# Antibody edits against a Chryseobacterium T9SS type A sorting domain

The binder covers a surface of beta strands and an adjoining loop on a T9SS type A sorting domain-containing protein from Chryseobacterium. The strands mix hydrophobic and charged side chains, and the loop presents an isoleucine, an aspartate and a glycine in a row.

Target sequence: MENKAYVNANRDGFIISNKNNSNQFEYSILSIDGKEITKGFTNYNKNIDLSKFRKGTYIFRFKNEKGVLESVKIARQ

The binder is an antibody Fv with a heavy chain (HC) and a light chain (LC).

Starting sequences: VH: EVQLVQSGAEVKKPGASVKVSCKASGYTSTIFYSHWVRQAPGQGLEWIGGINPDDGEAKYRQKFQGRVTMTADTSTSTVYMELSSLRSEDTAVYYCARRDFDERNNMFRLTPDVWGQGTLVTVSS VL: DVQVTQSPSSLSASVGDRVTITCRSSQSLDTFFGDRSLSWYLHKPGKAPQLLIYEASNRASGVPDRFSGSGSGTDFTLTISSLQPEDFATYYCMQAPNSPWTFGQGTKVEIK

The two are predicted to dock like this:
Amino acid sequence: MENKAYVNANRDGFIISNKNNSNQFEYSILSIDGKEITKGFTNYNKNIDLSKFRKGTYIFRFKNEKGVLESVKIARQ
Amino acid sequence: EVQLVQSGAEVKKPGASVKVSCKASGYTSTIFYSHWVRQAPGQGLEWIGGINPDDGEAKYRQKFQGRVTMTADTSTSTVYMELSSLRSEDTAVYYCARRDFDERNNMFRLTPDVWGQGTLVTVSS
Amino acid sequence: DVQVTQSPSSLSASVGDRVTITCRSSQSLDTFFGDRSLSWYLHKPGKAPQLLIYEASNRASGVPDRFSGSGSGTDFTLTISSLQPEDFATYYCMQAPNSPWTFGQGTKVEIK
Repeated sequence: MENKAYVNANRDGFIISNKNNSNQFEYSILSIDGKEITKGFTNYNKNIDLSKFRKGTYIFRFKNEKGVLESVKIARQ
Repeated sequence: EVQLVQSGAEVKKPGASVKVSCKASGYTSTIFYSHWVRQAPGQGLEWIGGINPDDGEAKYRQKFQGRVTMTADTSTSTVYMELSSLRSEDTAVYYCARRDFDERNNMFRLTPDVWGQGTLVTVSS
Repeated sequence: DVQVTQSPSSLSASVGDRVTITCRSSQSLDTFFGDRSLSWYLHKPGKAPQLLIYEASNRASGVPDRFSGSGSGTDFTLTISSLQPEDFATYYCMQAPNSPWTFGQGTKVEIK
């Protein structure tokens, strides 16, 4: 798969982009110290809302299309 | 490759304070969580606390609450631990440690993988 | 607080022996993805702790194949399949994501 997930960190949220795939995937959001804050399922190309999070840095972990766990640094400003 | 270099050994009297530094060099992420761990003679490893240098928020093990302060200077990639009201049982080797998050490879570990060389703090009358 | 308890506290072994150390957590360490927060460290006097195993079963970079980790939930094991002279050290398990971070009390592996 040549489509790579893109995180668009901002105050409202972010999207994991996938060119021709809006499939559901598993994710969790960790605080920078590694504590799991939330977990669940979402879809590619769907906004993930961060408005309820404290300002700071978080780690977004998700299983990609190949079932491989990826981690992306995200910010709530 | 990241290296953590700590300040040198210190000898202190009971009641004094000590401030140990831990400087990251080499490749560094601008965002990481830093931890302090100690080992007293004949004892195991003991977590003291950690600091998020991004916002300066620190968490301390309850037994150190009120005696420990952790700070960070992101401009120099240095974190500090200050322990006050020293007692003889605070004699230990103090280590800094951190989890690395390598944005180039999207790698994140839940546990510390980079450790400083240790700083011996001796508290004697 | 999450407690982790190691067994045994010490052991004597010879070069070539198989060594098994256990670590038990007071609560499950599993995460949503099943990647566990239990790690194993090797520590020698005068040296920094060395990460051996992370997320219960993954060898850290440069760690020889004789080291393996297993377990999930509350029960974890470090195994050294054929003990070498450089493996005489104290071994610690650690749980990380639950504050405060806690180490096991250590297992000292001594030469017989």

All structures here are computed, and the effect of each edit is inferred from the predicted interface rather than measured. Numbering runs sequentially along each chain. Binder residues always carry HC or LC, and residues without either label belong to the target. Each trial edits the baseline, meaning the best design so far.

At the start, HC Tyr33 lies against Ile32 and Asp33 of the target loop, and HC Lys59 forms a salt bridge with Asp33. On the strands, HC Phe108 rests on Ile59, LC Phe32 and LC Phe33 meet Glu26 and Tyr27, and LC Asp35 pairs with Arg61.

Trial 1. HC R99I with LC P97Y is predicted to destabilize the complex. In the baseline, HC Arg99 in CDR-H3 hydrogen-bonds to the Asp33 backbone, while LC Pro97 in CDR-L3 grazes Gly34 and Lys35. An isoleucine side chain cannot make that bond, which may matter, but the variant has no reliable pose to inspect.

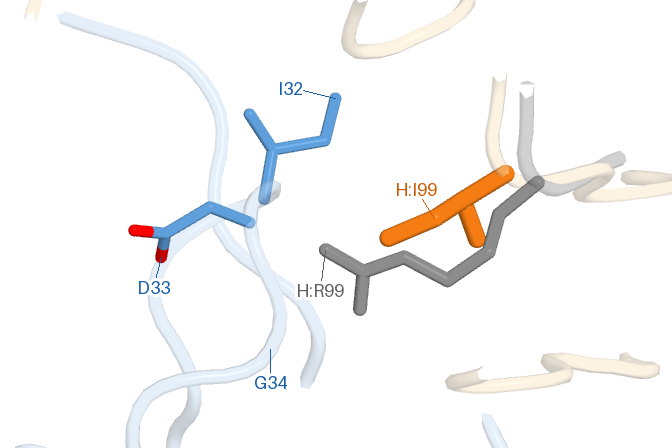
HC R99I beside Ile32, Asp33 and Gly34, with the old side chain gray, the new one orange and target residues blue. Only one of the repeated predictions is pictured each time, with dashes for its possible hydrogen bonds; the text goes by what most predictions agree on, which may be fewer bonds.

Trial 2. With HC M107I and LC F32Q, computed binding goes up. LC Gln32 in CDR-L1 keeps the phenylalanine's packing against Glu26 and Lys39, and hydrogen-bonds to the Tyr27 backbone in place of a bond to Glu36. LC Phe33 gains a backbone hydrogen bond to Lys63. In CDR-H3, HC Ile107 brushes Ser71, where methionine has no consistent contact. An amide plausibly suits the accessible strand backbone, though either edit could be responsible. Both enter the baseline.

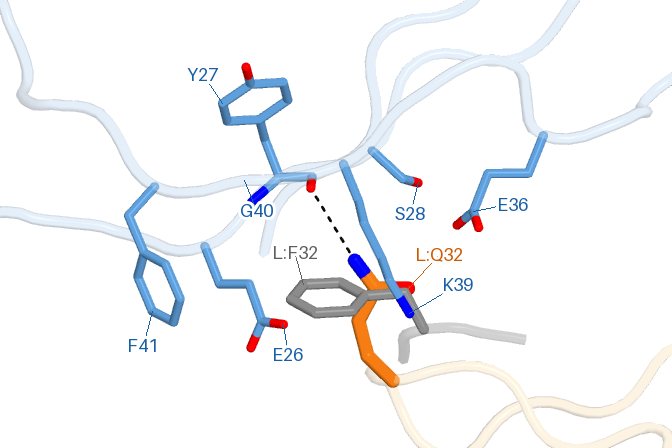
LC F32Q among target residues including Glu26, Tyr27, Glu36 and Lys39.

Trial 3. HC F101N with LC D35M sends computed binding sharply down. HC Phe101 in CDR-H3 covers Ile59, Ser71, Val72 and Lys73 in the baseline, and LC Asp35 in CDR-L1 pairs with Arg61. The variant cannot be placed with confidence, but removing both a broad nonpolar face and a complementary charge is a likely cause.

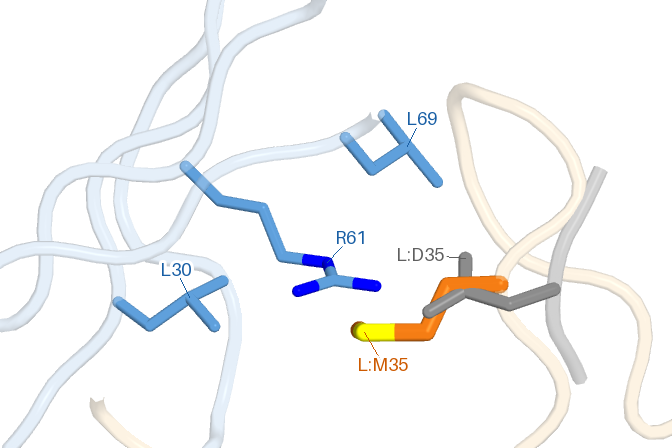
LC D35M near Leu30, Arg61 and Leu69.

Trial 4. HC F101W/L110Q is predicted to destabilize the complex. Tryptophan keeps the phenylalanine's partners except Ser71. HC Leu110 in CDR-H3 rests against Arg61, whereas glutamine only skims it and Leu30. HC Asn106 also loses its hydrogen bonds to Glu70 and Ser71, and HC Phe108 leaves Leu30, suggesting that the disturbance spreads along CDR-H3.

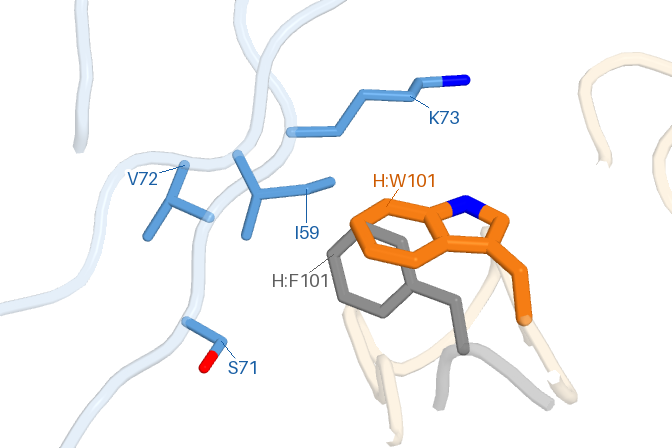
HC F101W beside Ile59, Ser71, Val72 and Lys73.

Trial 5. After HC N52Y/L110E, computed binding drops steeply. The edits replace HC Asn52 in CDR-H2, which lies against Ile32, and the leucine next to Arg61. No dependable pose emerges. Tyrosine may crowd the target loop, and glutamate may be costly to bury even near an arginine.

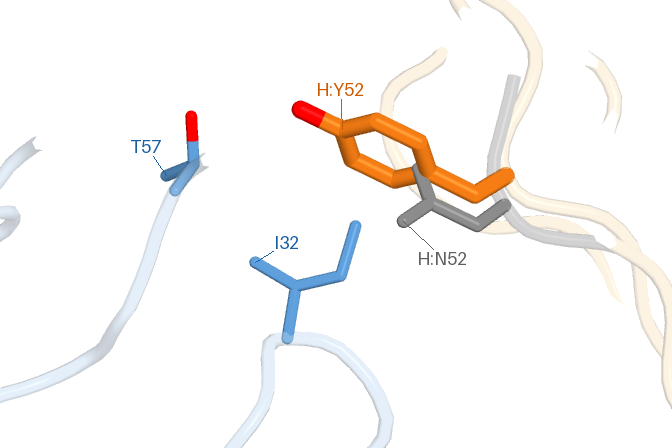
HC N52Y near Ile32 and Thr57, with the variant laid onto the earlier design's pose.

Trial 6. HC F101H with LC D35I is predicted to destabilize the complex greatly. Histidine offers the patch around Ile59 and Val72 a smaller, more polar ring, and isoleucine cannot form the salt bridge to Arg61. As in trial 3, the pose is uncertain and the two positions cannot be judged separately.

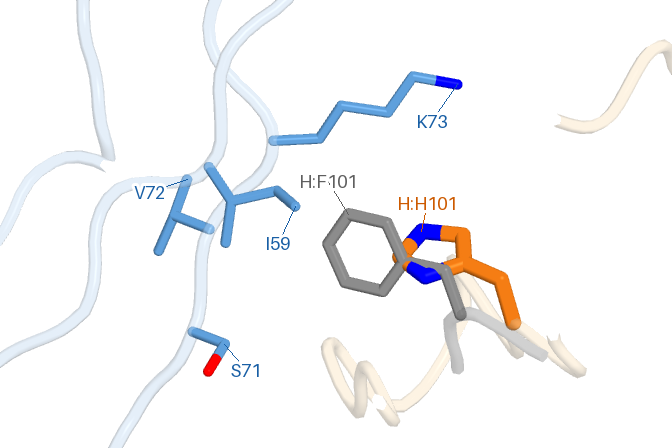
HC F101H with Ile59, Ser71, Val72 and Lys73.

Trial 7. With HC N105P and LC Q32Y, computed binding goes down. Neither residue at HC position 105 in CDR-H3 contacts the target steadily. LC Tyr32 lies against Glu26, Tyr27 and Lys39 but lacks glutamine's bond to the Tyr27 backbone. HC Arg99 also loses its bond to Asp33, and HC Glu103 its salt bridge and packing with Lys73, perhaps because proline reshapes CDR-H3.

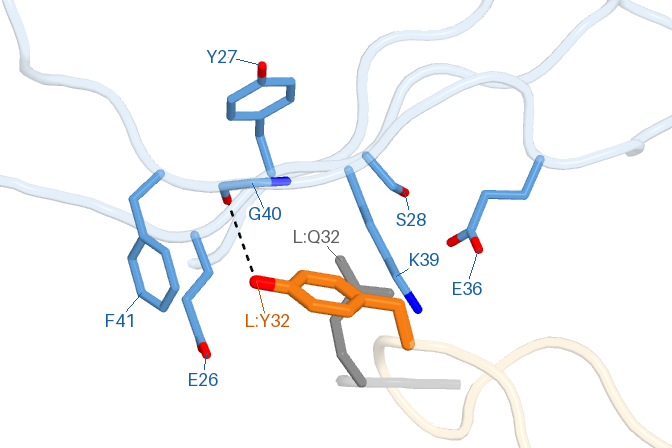
LC Q32Y among target residues including Glu26, Tyr27 and Lys39.

Trial 8. HC R99N/L110Q lowers computed binding. The shorter HC Asn99 only grazes Ile32 and Asp33, losing arginine's bond to the target backbone, and HC Gln110 trades packing on Arg61 for glancing contacts. HC Glu103 and LC Phe33 lose packing against Lys73 and Arg61, respectively. New polar links, from HC Asp54 to Thr57, HC Glu57 to Arg54 and LC Glu55 to Arg61, apparently do not compensate.

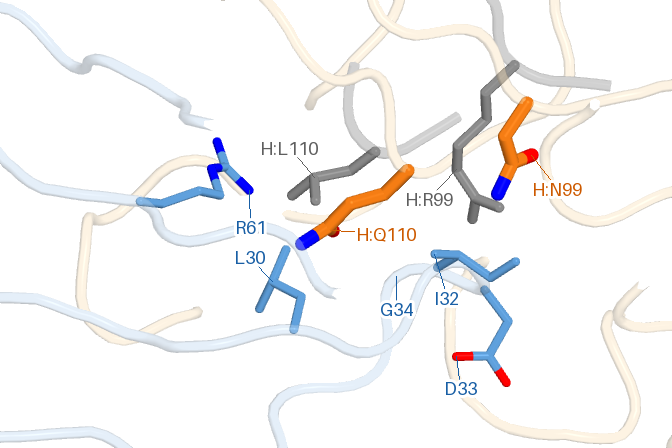
HC R99N/L110Q with Leu30, Ile32, Asp33, Gly34 and Arg61.

Trial 9. HC Y33H/E103W is predicted to destabilize the complex. In the baseline, HC Tyr33 in CDR-H1 covers Ile32 and Asp33, and HC Glu103 in CDR-H3 pairs with Lys73. A smaller ring or the lost charge could be responsible, but the variant's placement is too uncertain to tell.

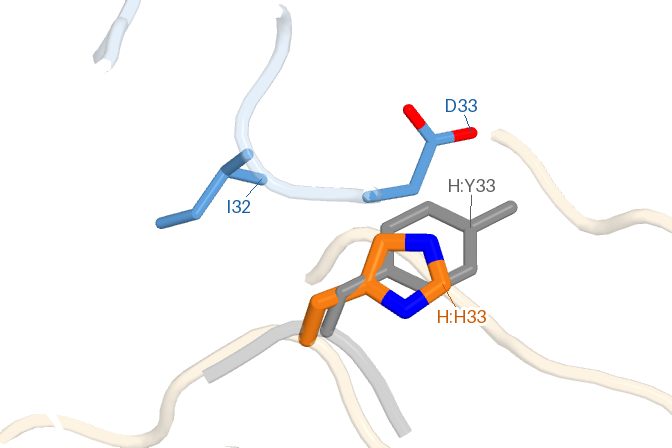
HC Y33H beside Ile32 and Asp33.

Trial 10. Under HC Y33D/R99F, computed binding falls. The edits remove the ring that meets Ile32 and the side chain that bonds to the Asp33 backbone. The new aspartate might also repel Asp33, although no trustworthy pose is available to check this.

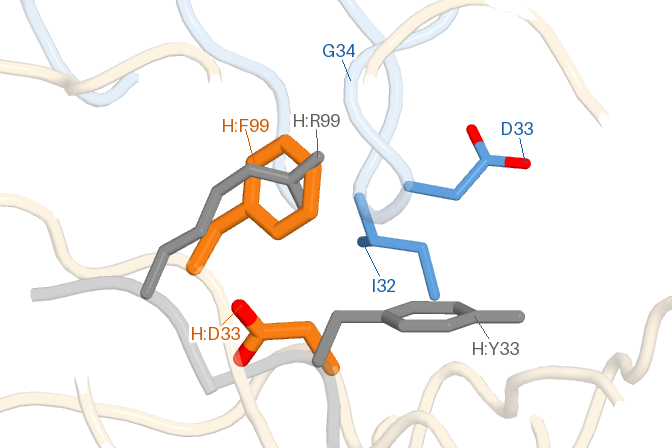
HC Y33D/R99F near Ile32, Asp33 and Gly34.

Trial 11. HC D54A with LC F33Y is predicted to destabilize the complex severely. HC Asp54 in CDR-H2 hardly reaches Thr57 in the baseline, whereas LC Phe33 in CDR-L1 nestles among Glu26, Tyr27, Arg61, Phe62, Lys63 and Leu69. So enclosed a site may have no room for a hydroxyl, though the variant cannot be positioned reliably.

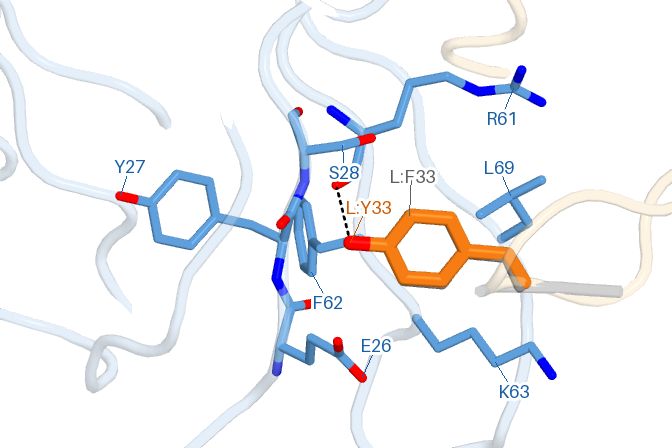
LC F33Y among target residues including Tyr27, Arg61, Phe62 and Leu69.

Trial 12. HC R99W/I107L takes computed binding down. HC Trp99 lies against Asp33 and Gly34 without arginine's hydrogen bond, and HC Leu107 brushes Ser71 just as isoleucine does. LC Gln32 loses its bond to Tyr27 and its contact with Lys39. Aromatic packing seems a poor exchange for these interactions.

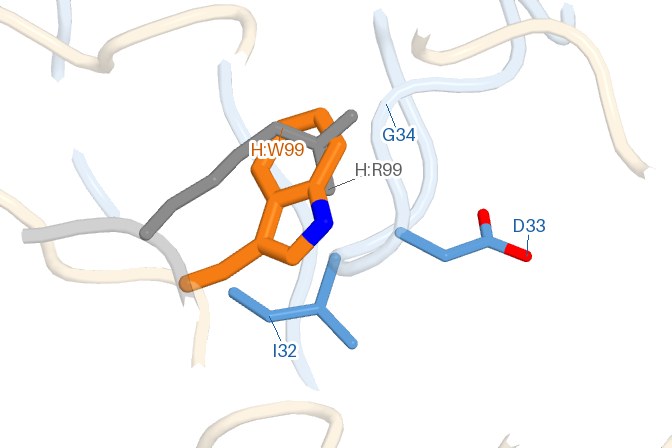
HC R99W beside Ile32, Asp33 and Gly34.

Trial 13. With HC D54N and LC F33Y, computed binding goes far down. Again there is no reliable pose. Repeating trial 11's result with a milder edit near Thr57 casts suspicion on the tyrosine, but both trials also remove the charge of HC Asp54, so neither isolates it.

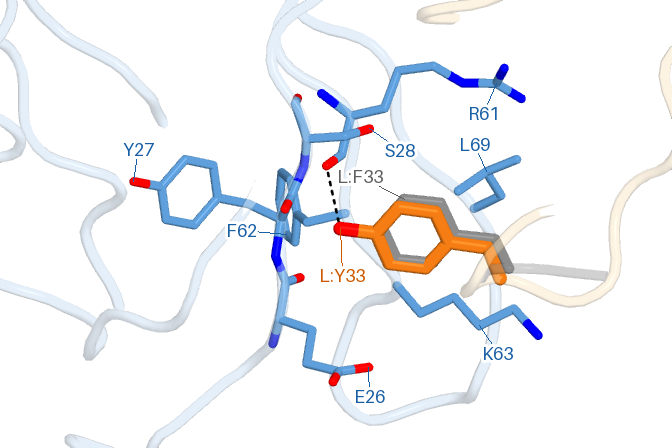
LC F33Y with target residues including Glu26, Arg61, Lys63 and Leu69.

Trial 14. HC K59G with LC P97Y leaves computed binding about level. HC Lys59 in CDR-H2 pairs with Asp33 and LC Pro97 rests on Gly34, while neither replacement holds a steady contact. A salt bridge gained between HC Glu57 and Arg54 may offset the losses, or the old contacts may contribute little. The baseline is unchanged.

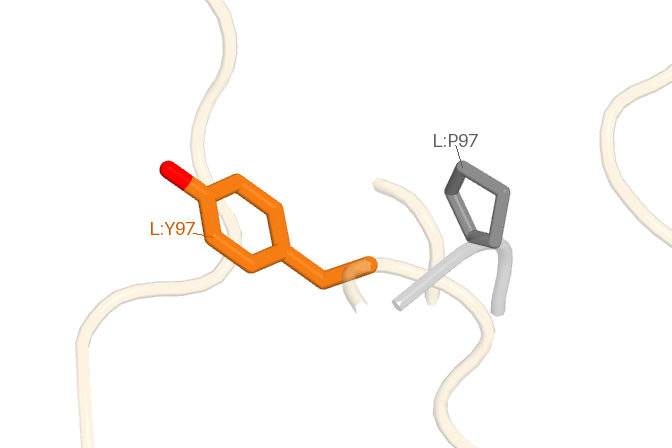
LC P97Y, with the old binder laid onto the new pose and no target residue close enough to draw.

Trial 15. HC D54M/L110Y is predicted to destabilize the complex strongly. It replaces the aspartate near Thr57 and the leucine against Arg61, and yields no confident placement. Burying tyrosine's hydroxyl could be costly, as could losing the aspartate's charge.

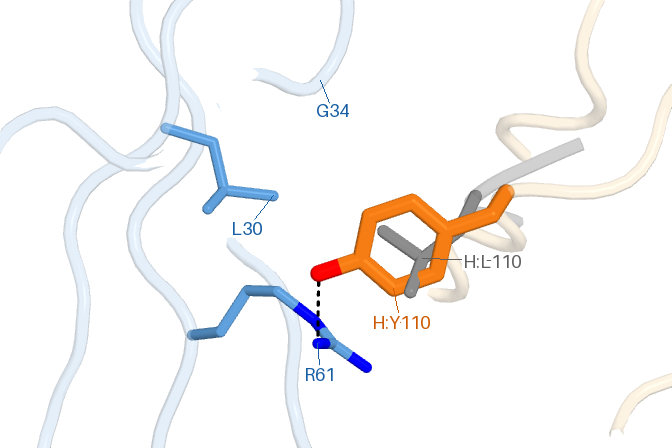
HC L110Y near Leu30, Gly34 and Arg61.

Trial 16. HC Y33F/F108Y is predicted to stabilize the complex. HC Phe33 still covers Ile32 and Asp33. In CDR-H3, HC Phe108 touches Leu30, Gly34 and Ile59, whereas tyrosine packs against Ile32 and Ile59, hydrogen-bonds to the Ile32 backbone and bonds to Ser71 through its own backbone. HC Lys59 and LC Trp101 gain packing on Asp33, and HC Ile107 on Leu69. HC Arg99 loses its bond to Asp33, and HC Phe101 and HC Glu103 stop packing against Lys73. The added hydroxyl may help because it finds a partner, but the gain belongs to the pair, and both edits join the baseline.

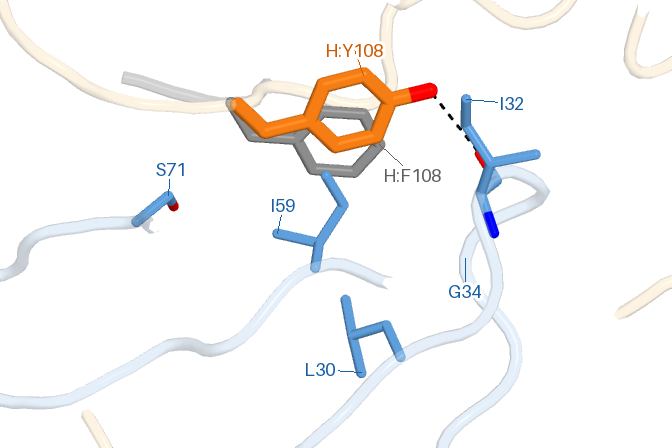
HC F108Y with Leu30, Ile32, Gly34, Ile59 and Ser71.

Trial 17. With HC E57D/L110F, computed binding rises. In CDR-H2, HC Asp57 gives up glutamate's salt bridge to Arg54, instead touching Gly56 and hydrogen-bonding to the Thr57 backbone. HC Leu110 by now rests only on Gly34, while phenylalanine spans Leu30, Asp33, Gly34 and Ile59. HC Phe33 leaves Asp33 and gains Thr57, Ile59 and Lys73, as HC Ile31 loses packing on Lys73 and HC Tyr108 on Ile32. A nonpolar ring plausibly fills this patch without the cost of burying glutamine, glutamate or a tyrosine hydroxyl, though its effect is not isolated. Both edits are kept.

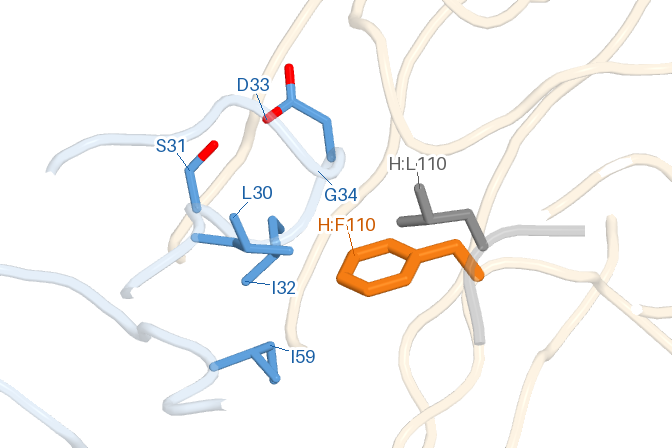
HC L110F among target residues including Leu30, Asp33, Gly34 and Ile59.

The best design overall carries HC Y33F/E57D/M107I/F108Y/L110F and LC F32Q. Its computed binding is far above that of the starting design, and its interface is predicted with moderate confidence.

Final sequences: VH: EVQLVQSGAEVKKPGASVKVSCKASGYTSTIFFSHWVRQAPGQGLEWIGGINPDDGDAKYRQKFQGRVTMTADTSTSTVYMELSSLRSEDTAVYYCARRDFDERNNIYRFTPDVWGQGTLVTVSS VL: DVQVTQSPSSLSASVGDRVTITCRSSQSLDTQFGDRSLSWYLHKPGKAPQLLIYEASNRASGVPDRFSGSGSGTDFTLTISSLQPEDFATYYCMQAPNSPWTFGQGTKVEIK

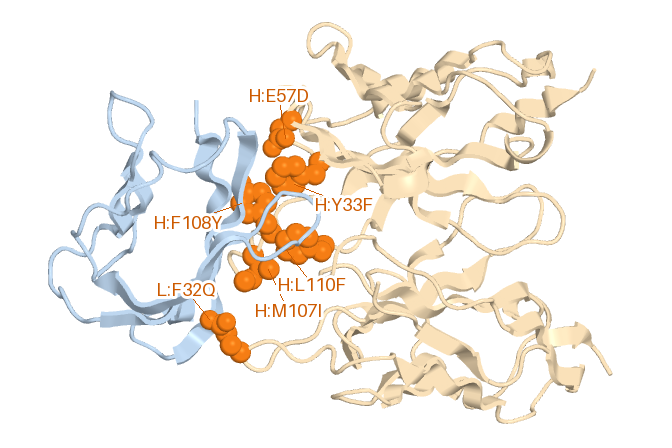
The whole final complex, with the target pale blue, the binder pale orange and side chains that differ from the start as orange spheres.

Against this target, the predictions favor aromatic rings on the hydrophobic patches. HC Phe33, HC Tyr108 and HC Phe110 gather around Ile59, while LC Phe33 sits among Tyr27, Phe62 and Leu69. They also favor polar side chains that reach the target's backbone: LC Gln32 at Tyr27, HC Asp57 at Thr57 and HC Arg99 at the loop, where its final partner is Ile32. HC Asn106 bonds to Glu70 and Ser71, and acidic side chains meet the target's positive charges, with LC Asp35 at Arg61 and HC Asp54 at Lys73.

The predictions disfavor designs that replace HC Arg99 or HC Phe101, remove the charge of HC Asp54 or LC Asp35, put histidine or aspartate at HC position 33, or add polar groups at HC position 110 or LC position 33. Because every trial pairs two edits, these preferences remain inferences. Together they suggest keeping enclosed rings nonpolar and adding a hydroxyl or amide only where the target offers it a hydrogen-bond partner.